# Mutational analysis of a minibinder against an oyster SCP domain

Target, an SCP domain-containing protein from Ostreidae: MGKMLAWIILFVVGCCAEYQDADGFLKAHNIIRRFEYAANMKEMKWDEDLASLAEGWAKACVRGHNQNRETREFKKVGENIYRNTRRKSGFDAVVSWFKEKSSYNLMEGSCSGVCGHYTQVVWADSEYLGCAVAFCPKFFRGRGGYNYVCNYGPRGNWRGKKPYVPGISCSSCPLGYGCPRGVCAKES

Starting minibinder, 68 residues: MKYIITIYFSPDPDNPDQVEVEVIESNEDNSYPISRRFFIPKEERDDYLEFAKYIAGLGSKVKIIEEK

Predicted starting complex, target first:
């Protein structure tokens, strides 16, 4: 009896973690952030409160942004959303946001289309990430689909600001940050 | 992207659980290259290769070089 209950509890915890796909979402963000020619890019770390916020919104199956985005530590939270009729990895969702780079001009801070997903992915000051994916049975004109939500703390995409300072990797890390993996990170 | 992107993967004999990655962006005539260099866990190398394929699908020339 008790051993079966212990296994059941561990299985339920595993199911919640799978909704978040922390490995796929986080890896893709940090790969892209290391790819950018950025002097002050921070490495992102997974944040459980942001992931829970993202999971709640993903499961709500509501089109649009969460209007009540905050956690205990972040009063203003950034958000990227991706939807697809087929199940994609968290990695694939993040790369779909990266595609907007082709419309963005960093030197001018201008966009020839939609760029807000890309600029949030590469927002240097956004150090914490939490994401989730949920199946939504009527997302596409009565067809089911998958709703991917990432939340960011501190939020990016402040009006009038650029996502990062171009330059040699880690040449402008904030005080107290090193460069262990090509992006600015506090010591582990 | 309009540039040539060359990605080098080099083993680190002193730290065999890591690979060194160098990403070089240059014009098609190799003028004015921009380079960055970092280490990743070796199990993440395939994820970086998948990302490189994605960049190539966006129209950039991508060269991948694995050093011994």
């Amino acid at each position: 009896m008790g051993k079966m209950l212990a296994w059941i509890i561990l299985f339920v915890v595993g199911c919640c973690a799978e909704y978040q796909d922390a490995d796929g979402f986080l890896k893709a963000h940090n790969i892209i952030r290391r790819f950018e020619y950025a002097a002050n890019m921070k490495e992102m770390k997974w944040d459980e409160d942001l992931a829970s916020l993202a999971e709640g919104w993903a499961k709500a199956c509501v089109r649009g942004h969460n209007q009540n985005r905050e956690t205990r530590e972040f009063k203003k939270v950034g958000e990227n959303i991706y939807r697809n009729t087929r199940r994609k990895s968290g990695f694939d969702a993040v790369v779909s946001w990266f595609k907007e780079k082709s419309s963005y001009n960093l030197m001018e801070g201008s966009c020839s289309g939609v760029c807000g997903h890309y600029t949030q992915v590469v927002w240097a000051d956004s150090e914490y990430l939490g994401c989730a994916v949920a199946f939504c049975p009527k997302f596409f004109r009565g067809r089911g689909g998958y709703n991917y939500v990432c939340n960011y703390g501190p939020r990016g995409n402040w009006r009038g600001k650029k996502p990062y300072v171009p330059g040699i990797s880690c040449s402008s890390c904030p005080l107290g940050y090193g460069c262990p993996r090509g992006v600015c990170a506090k010591e582990s | 992207m309009k540039y040539i992107i060359t990605i080098y993967f080099s083993p680190d004999p002193d730290n065999p659980d890591q690979v060194e990655v160098e990403v070089i962006e240059s014009n098609e005539d190799n003028s004015y290259p921009i380079s960055r260099r970092f280490f990743i866990p070796k199990e993440e190398r395939d994820d970086y290769l998948e990302f490189a394929k994605y960049i190539a699908g966006l129209g950039s020339k991508v060269k991948i070089i694995e050093e011994k």

The site is largely helical. Target I31, I32, F35, F91, V95 and F98 form a hydrophobic surface, bordered by K27, R34, D92 and K99 and by loop residues such as E36, Y37 and S89. Every structure and binding outcome here comes from computation rather than experiment.

The binder's helix lays Y48, F51, Y54, I55 and L58 over this surface, while its D47 pairs with target K27. Its first two strands touch target F35, and its third presents I34, R36 and F38. Each step mutates the baseline, the best design so far, and mutated positions always refer to the binder.

## The third strand and the helix face

In step 1, the binder bearing R to K at position 36 is predicted to underperform the baseline. The arginine hydrogen-bonds to the backbone of target F35 and rests against target E36 and Y37. Lysine keeps the charge but lacks the broad guanidinium group, which may matter, although the variant cannot be placed reliably.

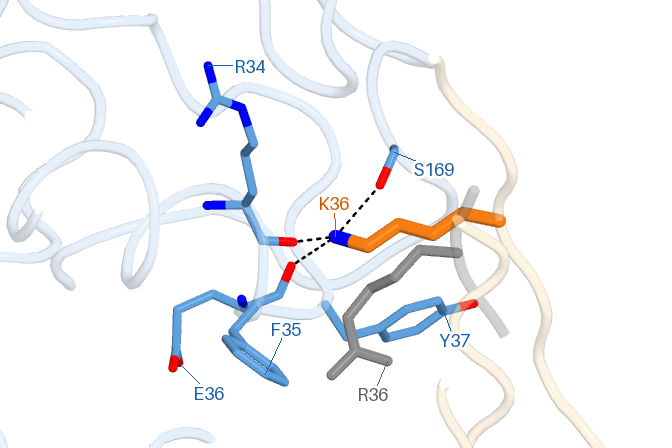
R to K at position 36 near target F35, E36 and Y37, with the old side chain gray, the new one orange and target residues blue. The close-ups each come from a single predicted structure, whose polar contacts are dashed; a bond that most other predictions lack is treated as absent in the text.

Step 2 combines I to E at position 40 with Y to M at position 54, and the prediction is a probable loss in affinity. Binder I40 only grazes target R34, whereas Y54 lies against target V95 and K99. No dependable pose emerges, and either the new charge or the missing ring could be responsible.

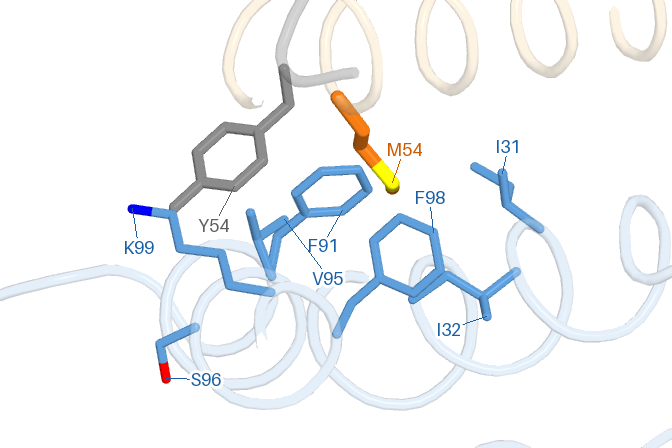
Y to M at position 54, with target V95, F98 and K99.

Introduced in step 3, E to R at position 25 and Y to E at position 48 produce a computed loss in binding. Binder E25, on the second strand, scarcely reaches target F35, while Y48 covers target I31. A carboxylate would plausibly suit that nonpolar neighbor poorly, but the new geometry is uncertain.

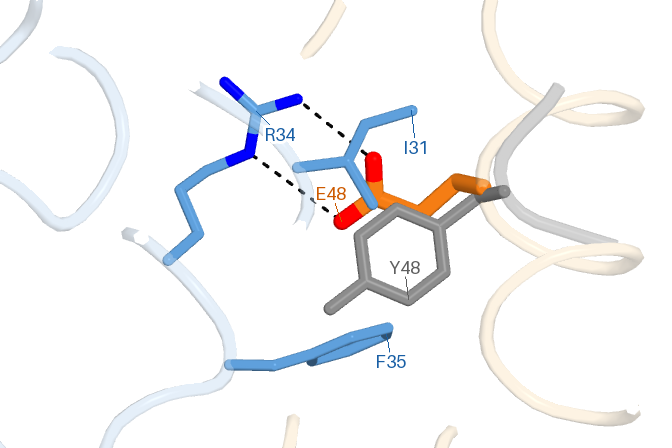
Y to E at position 48, with target I31, R34 and F35.

After E to R at position 25 and D to E at position 47, in step 4, the binder is expected to lose affinity. A longer acid might disturb the salt bridge to target K27. However, the pose is unresolved, and the arginine shared with step 3 could equally be the cause.

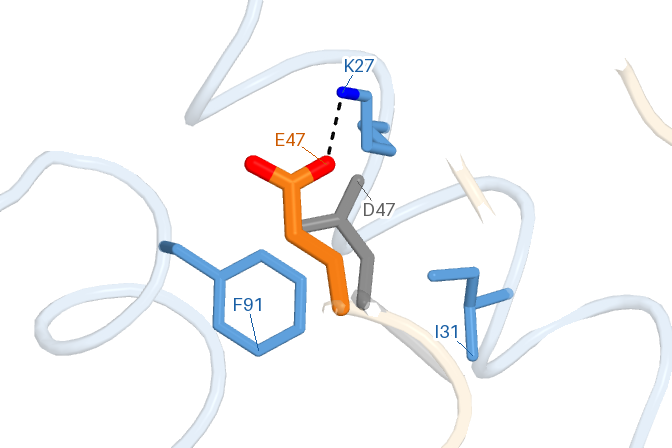
D to E at position 47, with target K27, I31 and F91.

## The strands beside target F35 and Y37

Swapped into the baseline in step 5, R to N at position 36 impairs modelled binding. Asparagine can donate hydrogen bonds but may be too short to reach the backbone of target F35. There is no trustworthy pose to confirm this.

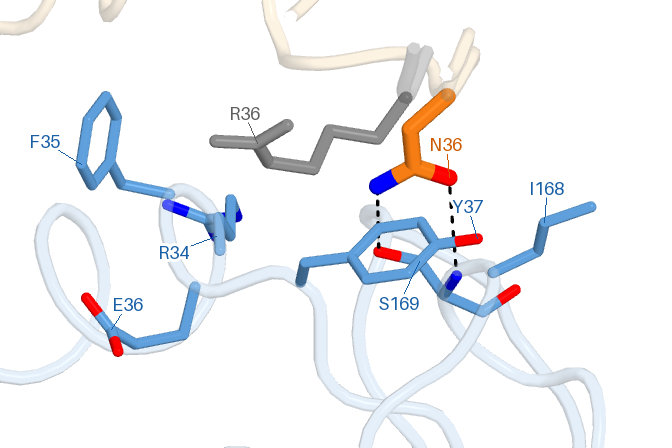
R to N at position 36, with target F35, E36 and Y37.

In step 6, the binder bearing E to D at position 25, R to M at position 36 and F to W at position 38 falls short of the baseline in prediction. Methionine cannot donate arginine's hydrogen bond, and tryptophan adds bulk where binder F38 meets target R34 and G182. The placement is uncertain, and the effects cannot be separated.

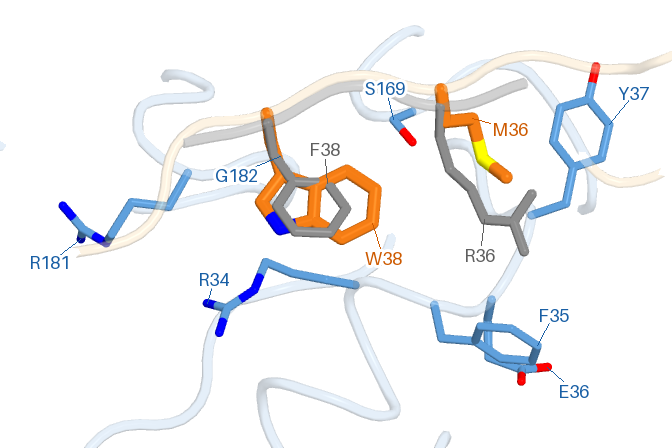
R to M at position 36 and F to W at position 38, overlaid on the earlier pose near target R34, Y37 and G182.

For step 7, R to V at position 36, the computed reading is a likely drop in affinity. The variant finds no reliable pose, perhaps because valine offers neither the reach nor the polar group that engages the target backbone.

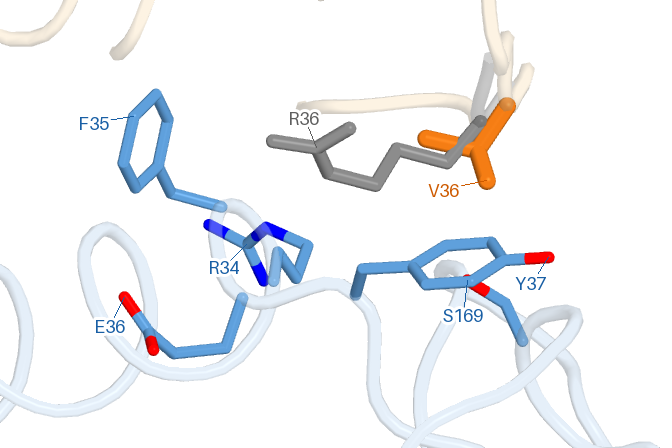
R to V at position 36, overlaid on the earlier pose near target F35, E36 and Y37.

Introduced together in step 8, R to V at position 36 and Y to S at position 48 produce no net change in predicted binding. The binder shifts, leaving V36 just brushing target I168, S169 and C179. Binder S48 and I7 now meet target F35 in place of I5 and V23, while binder Y3 and I5 take over target Y37 from I34. Since valine alone fares worse, the small serine may compensate by permitting this arrangement. The starting design remains the baseline.

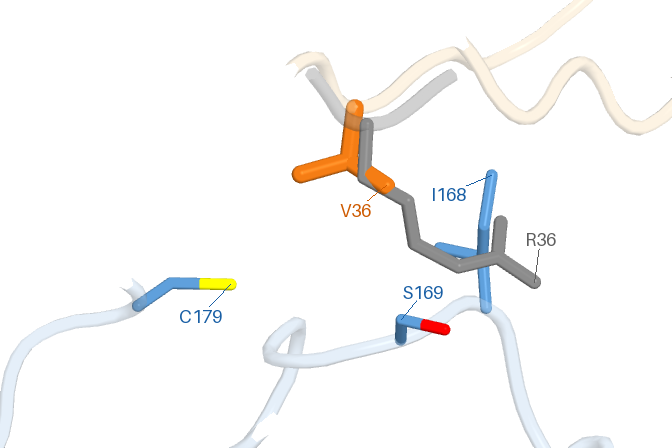
R to V at position 36, with the old binder overlaid on the new pose near target I168, S169 and C179.

## The helix and the rim of the site

After I to R at position 34 and E to R at position 50, in step 9, the binder is expected to gain affinity. Binder R34 lies against target Y37, as the isoleucine does. Position 50, previously without a steady partner, now hydrogen-bonds to target S89, rests on F91 and forms a salt bridge with D92. Binder D47 also reaches target F91, and binder Y48 hydrogen-bonds to target R34. Charge reversal beside target D92 is an attractive explanation, although neither mutation is tested alone. Both are carried forward.

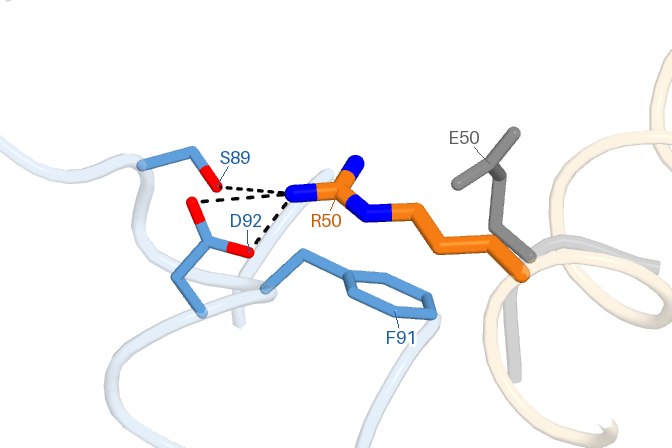
E to R at position 50, with target S89, F91 and D92.

Swapped in at step 10, K to N at position 61 leaves modelled binding essentially unaltered. Neither side chain at this loop position engages the target steadily. Some contacts rearrange elsewhere, and the mutation is not kept.

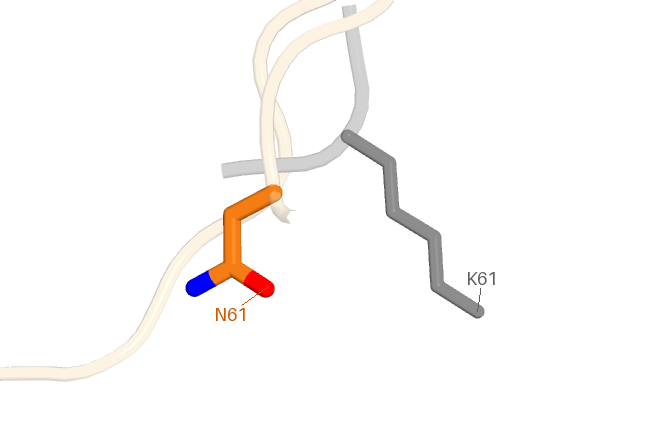
K to N at position 61, with no target residue near enough to draw.

In step 11, the binder bearing E to D at position 25 and R to S at position 36 is predicted to fall far below the baseline. Binder E25 has no lasting contact here, whereas R36 holds the backbone of target F35 and lies on Y37. Losing the arginine is the likelier cause, though the mutations are paired and the pose is unresolved.

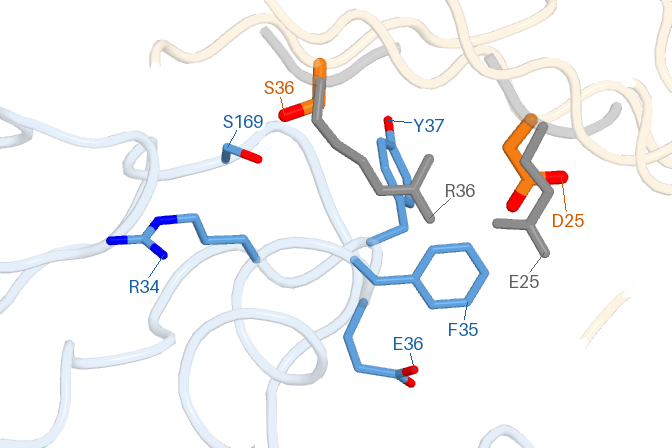
R to S at position 36 and E to D at position 25, overlaid on the earlier pose near target F35 and Y37.

For step 12, E to S at position 44, the prediction points to a probable loss in affinity. The helix glutamate lies against target K27, a contact serine does not maintain, and binder D47 also leaves target F91. A long acidic side chain seems better suited to the neighboring lysine.

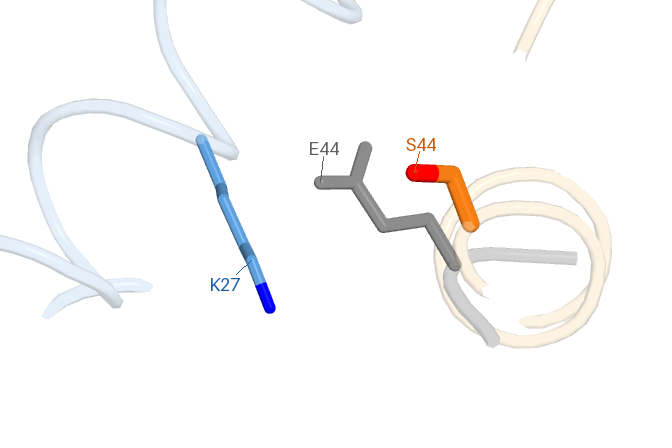
E to S at position 44, with target K27.

Introduced in step 13, F to L at position 51 produces little net change in computed binding. Leucine retains target I32, F35 and F98 but gives up I31, which binder D47 now touches. An aliphatic side chain thus appears adequate here, but the baseline keeps phenylalanine.

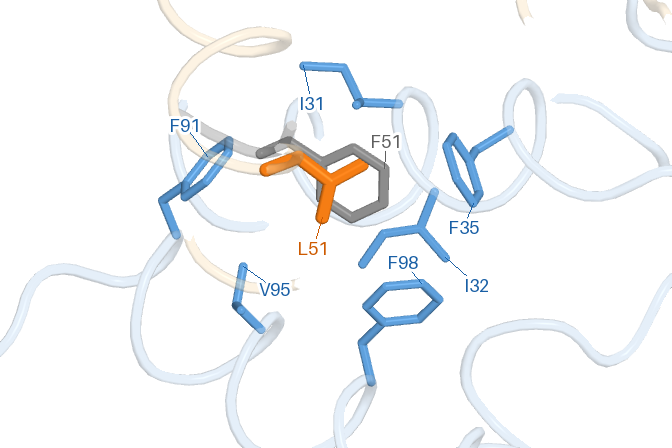
F to L at position 51, with target I31, I32, F35 and F98.

## Around the contact surface

After F to I at position 39, in step 14, the binder is expected to show higher affinity, and this becomes the baseline. Neither residue at this third-strand position contacts the target steadily, so the effect may come from internal repacking. Binder I7 and Y48 gain target F35 as I5 loses it, and binder Y54 replaces D47 against target F91.

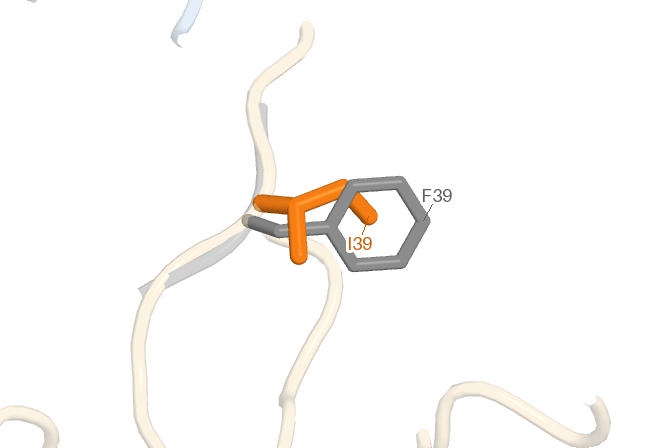
F to I at position 39, with no target residue near enough to draw.

Swapped in together at step 15, I to T at position 5, D to K at position 46 and S to V at position 60 boost predicted binding, and all are retained. Their own contacts do not explain why: positions 5 and 60 have no steady partners, and binder K46 brings a like charge near target K27. Elsewhere, binder R36 adds a hydrogen bond to the backbone of target E36, and binder F51 reaches target V95. Binder Y54 trades target F91 and D92 for a hydrogen bond to the V95 backbone, while binder I55 leaves target F35.

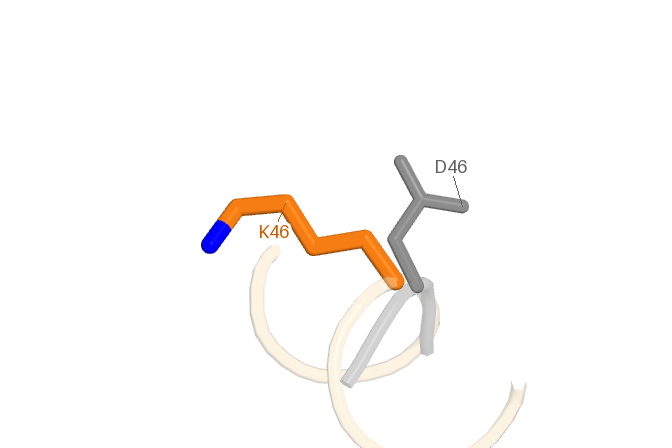
D to K at position 46, with no target residue near enough to draw.

## The target backbone around E36

In step 16, the binder bearing V to Q at position 23, R to K at position 36 and G to P at position 59 is computed to underperform the baseline. Binder Q23 keeps valine's contact with target F35 and adds hydrogen bonds to that residue's backbone and to Y37. Binder K36 bonds to target S169 and the R34 and E36 backbones, and the loop's P59 gains target S102. However, binder I7 and Y48 lose target F35, and Y48 loses its bond to target R34, which may outweigh the additions.

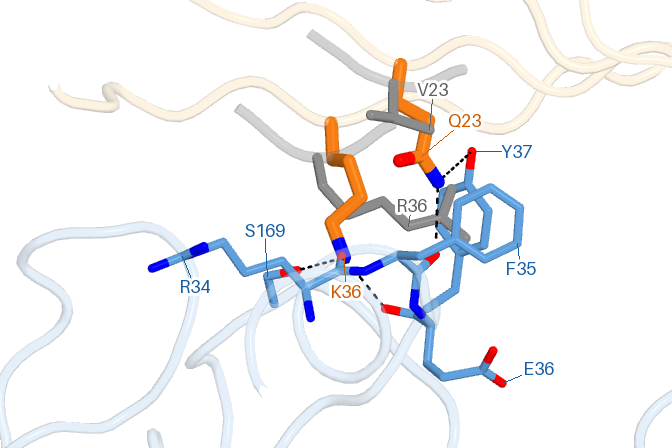
R to K at position 36 and V to Q at position 23, with target R34, F35, E36, Y37 and S169.

For step 17, R to K at position 36 alone, the predicted result is probably a large loss in affinity. Lysine again bonds to target S169 and the R34 and E36 backbones, but lacks arginine's bond to the F35 backbone and its contact with Y37. Binder Y54 also loses its bond to target V95. Together with step 1, this suggests that arginine's shape matters beyond its charge.

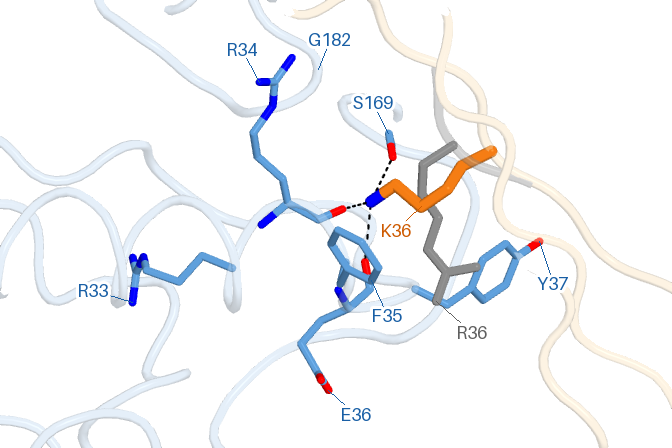
R to K at position 36, with target R34, F35, E36, Y37 and S169.

## What the target asks of a binder

The best design, from step 15, has a confidently modelled interface and is predicted to bind far better than the start: MKYITTIYFSPDPDNPDQVEVEVIESNEDNSYPRSRRFIIPKEERKDYLRFAKYIAGLGVKVKIIEEK

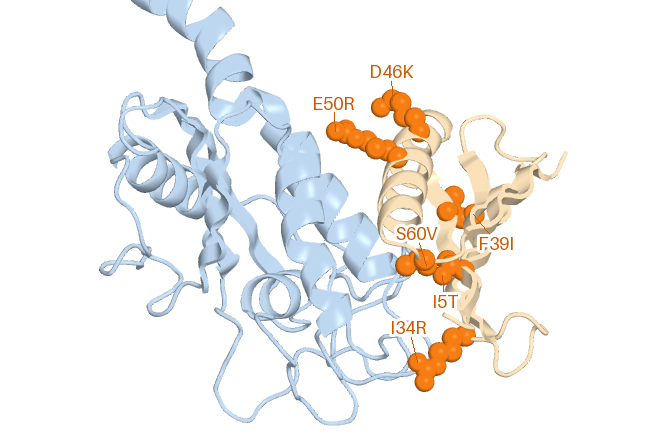
The final complex, with the target pale blue, the binder pale orange and side chains that differ from the start as orange spheres.

The predictions favor hydrophobic cover over target I31, I32, F35, V95 and F98, supplied by binder I7, V23, Y48, F51, Y54 and I55, with leucine tolerated at position 51. Around this patch they favor arginine at binder position 36 for the backbone of target F35 and E36, and acidic residues at positions 44 and 47 near target K27. Arginines at binder positions 34 and 50, facing target Y37 and D92 respectively, are favored as a pair. Binder I39, and T5, K46 and V60 as a group, appear to help indirectly.

The predictions disfavor shortening binder E44 to serine and, most consistently, replacing binder R36, even with lysine. The only variant that breaks even without that arginine does so with a second mutation and a shifted pose.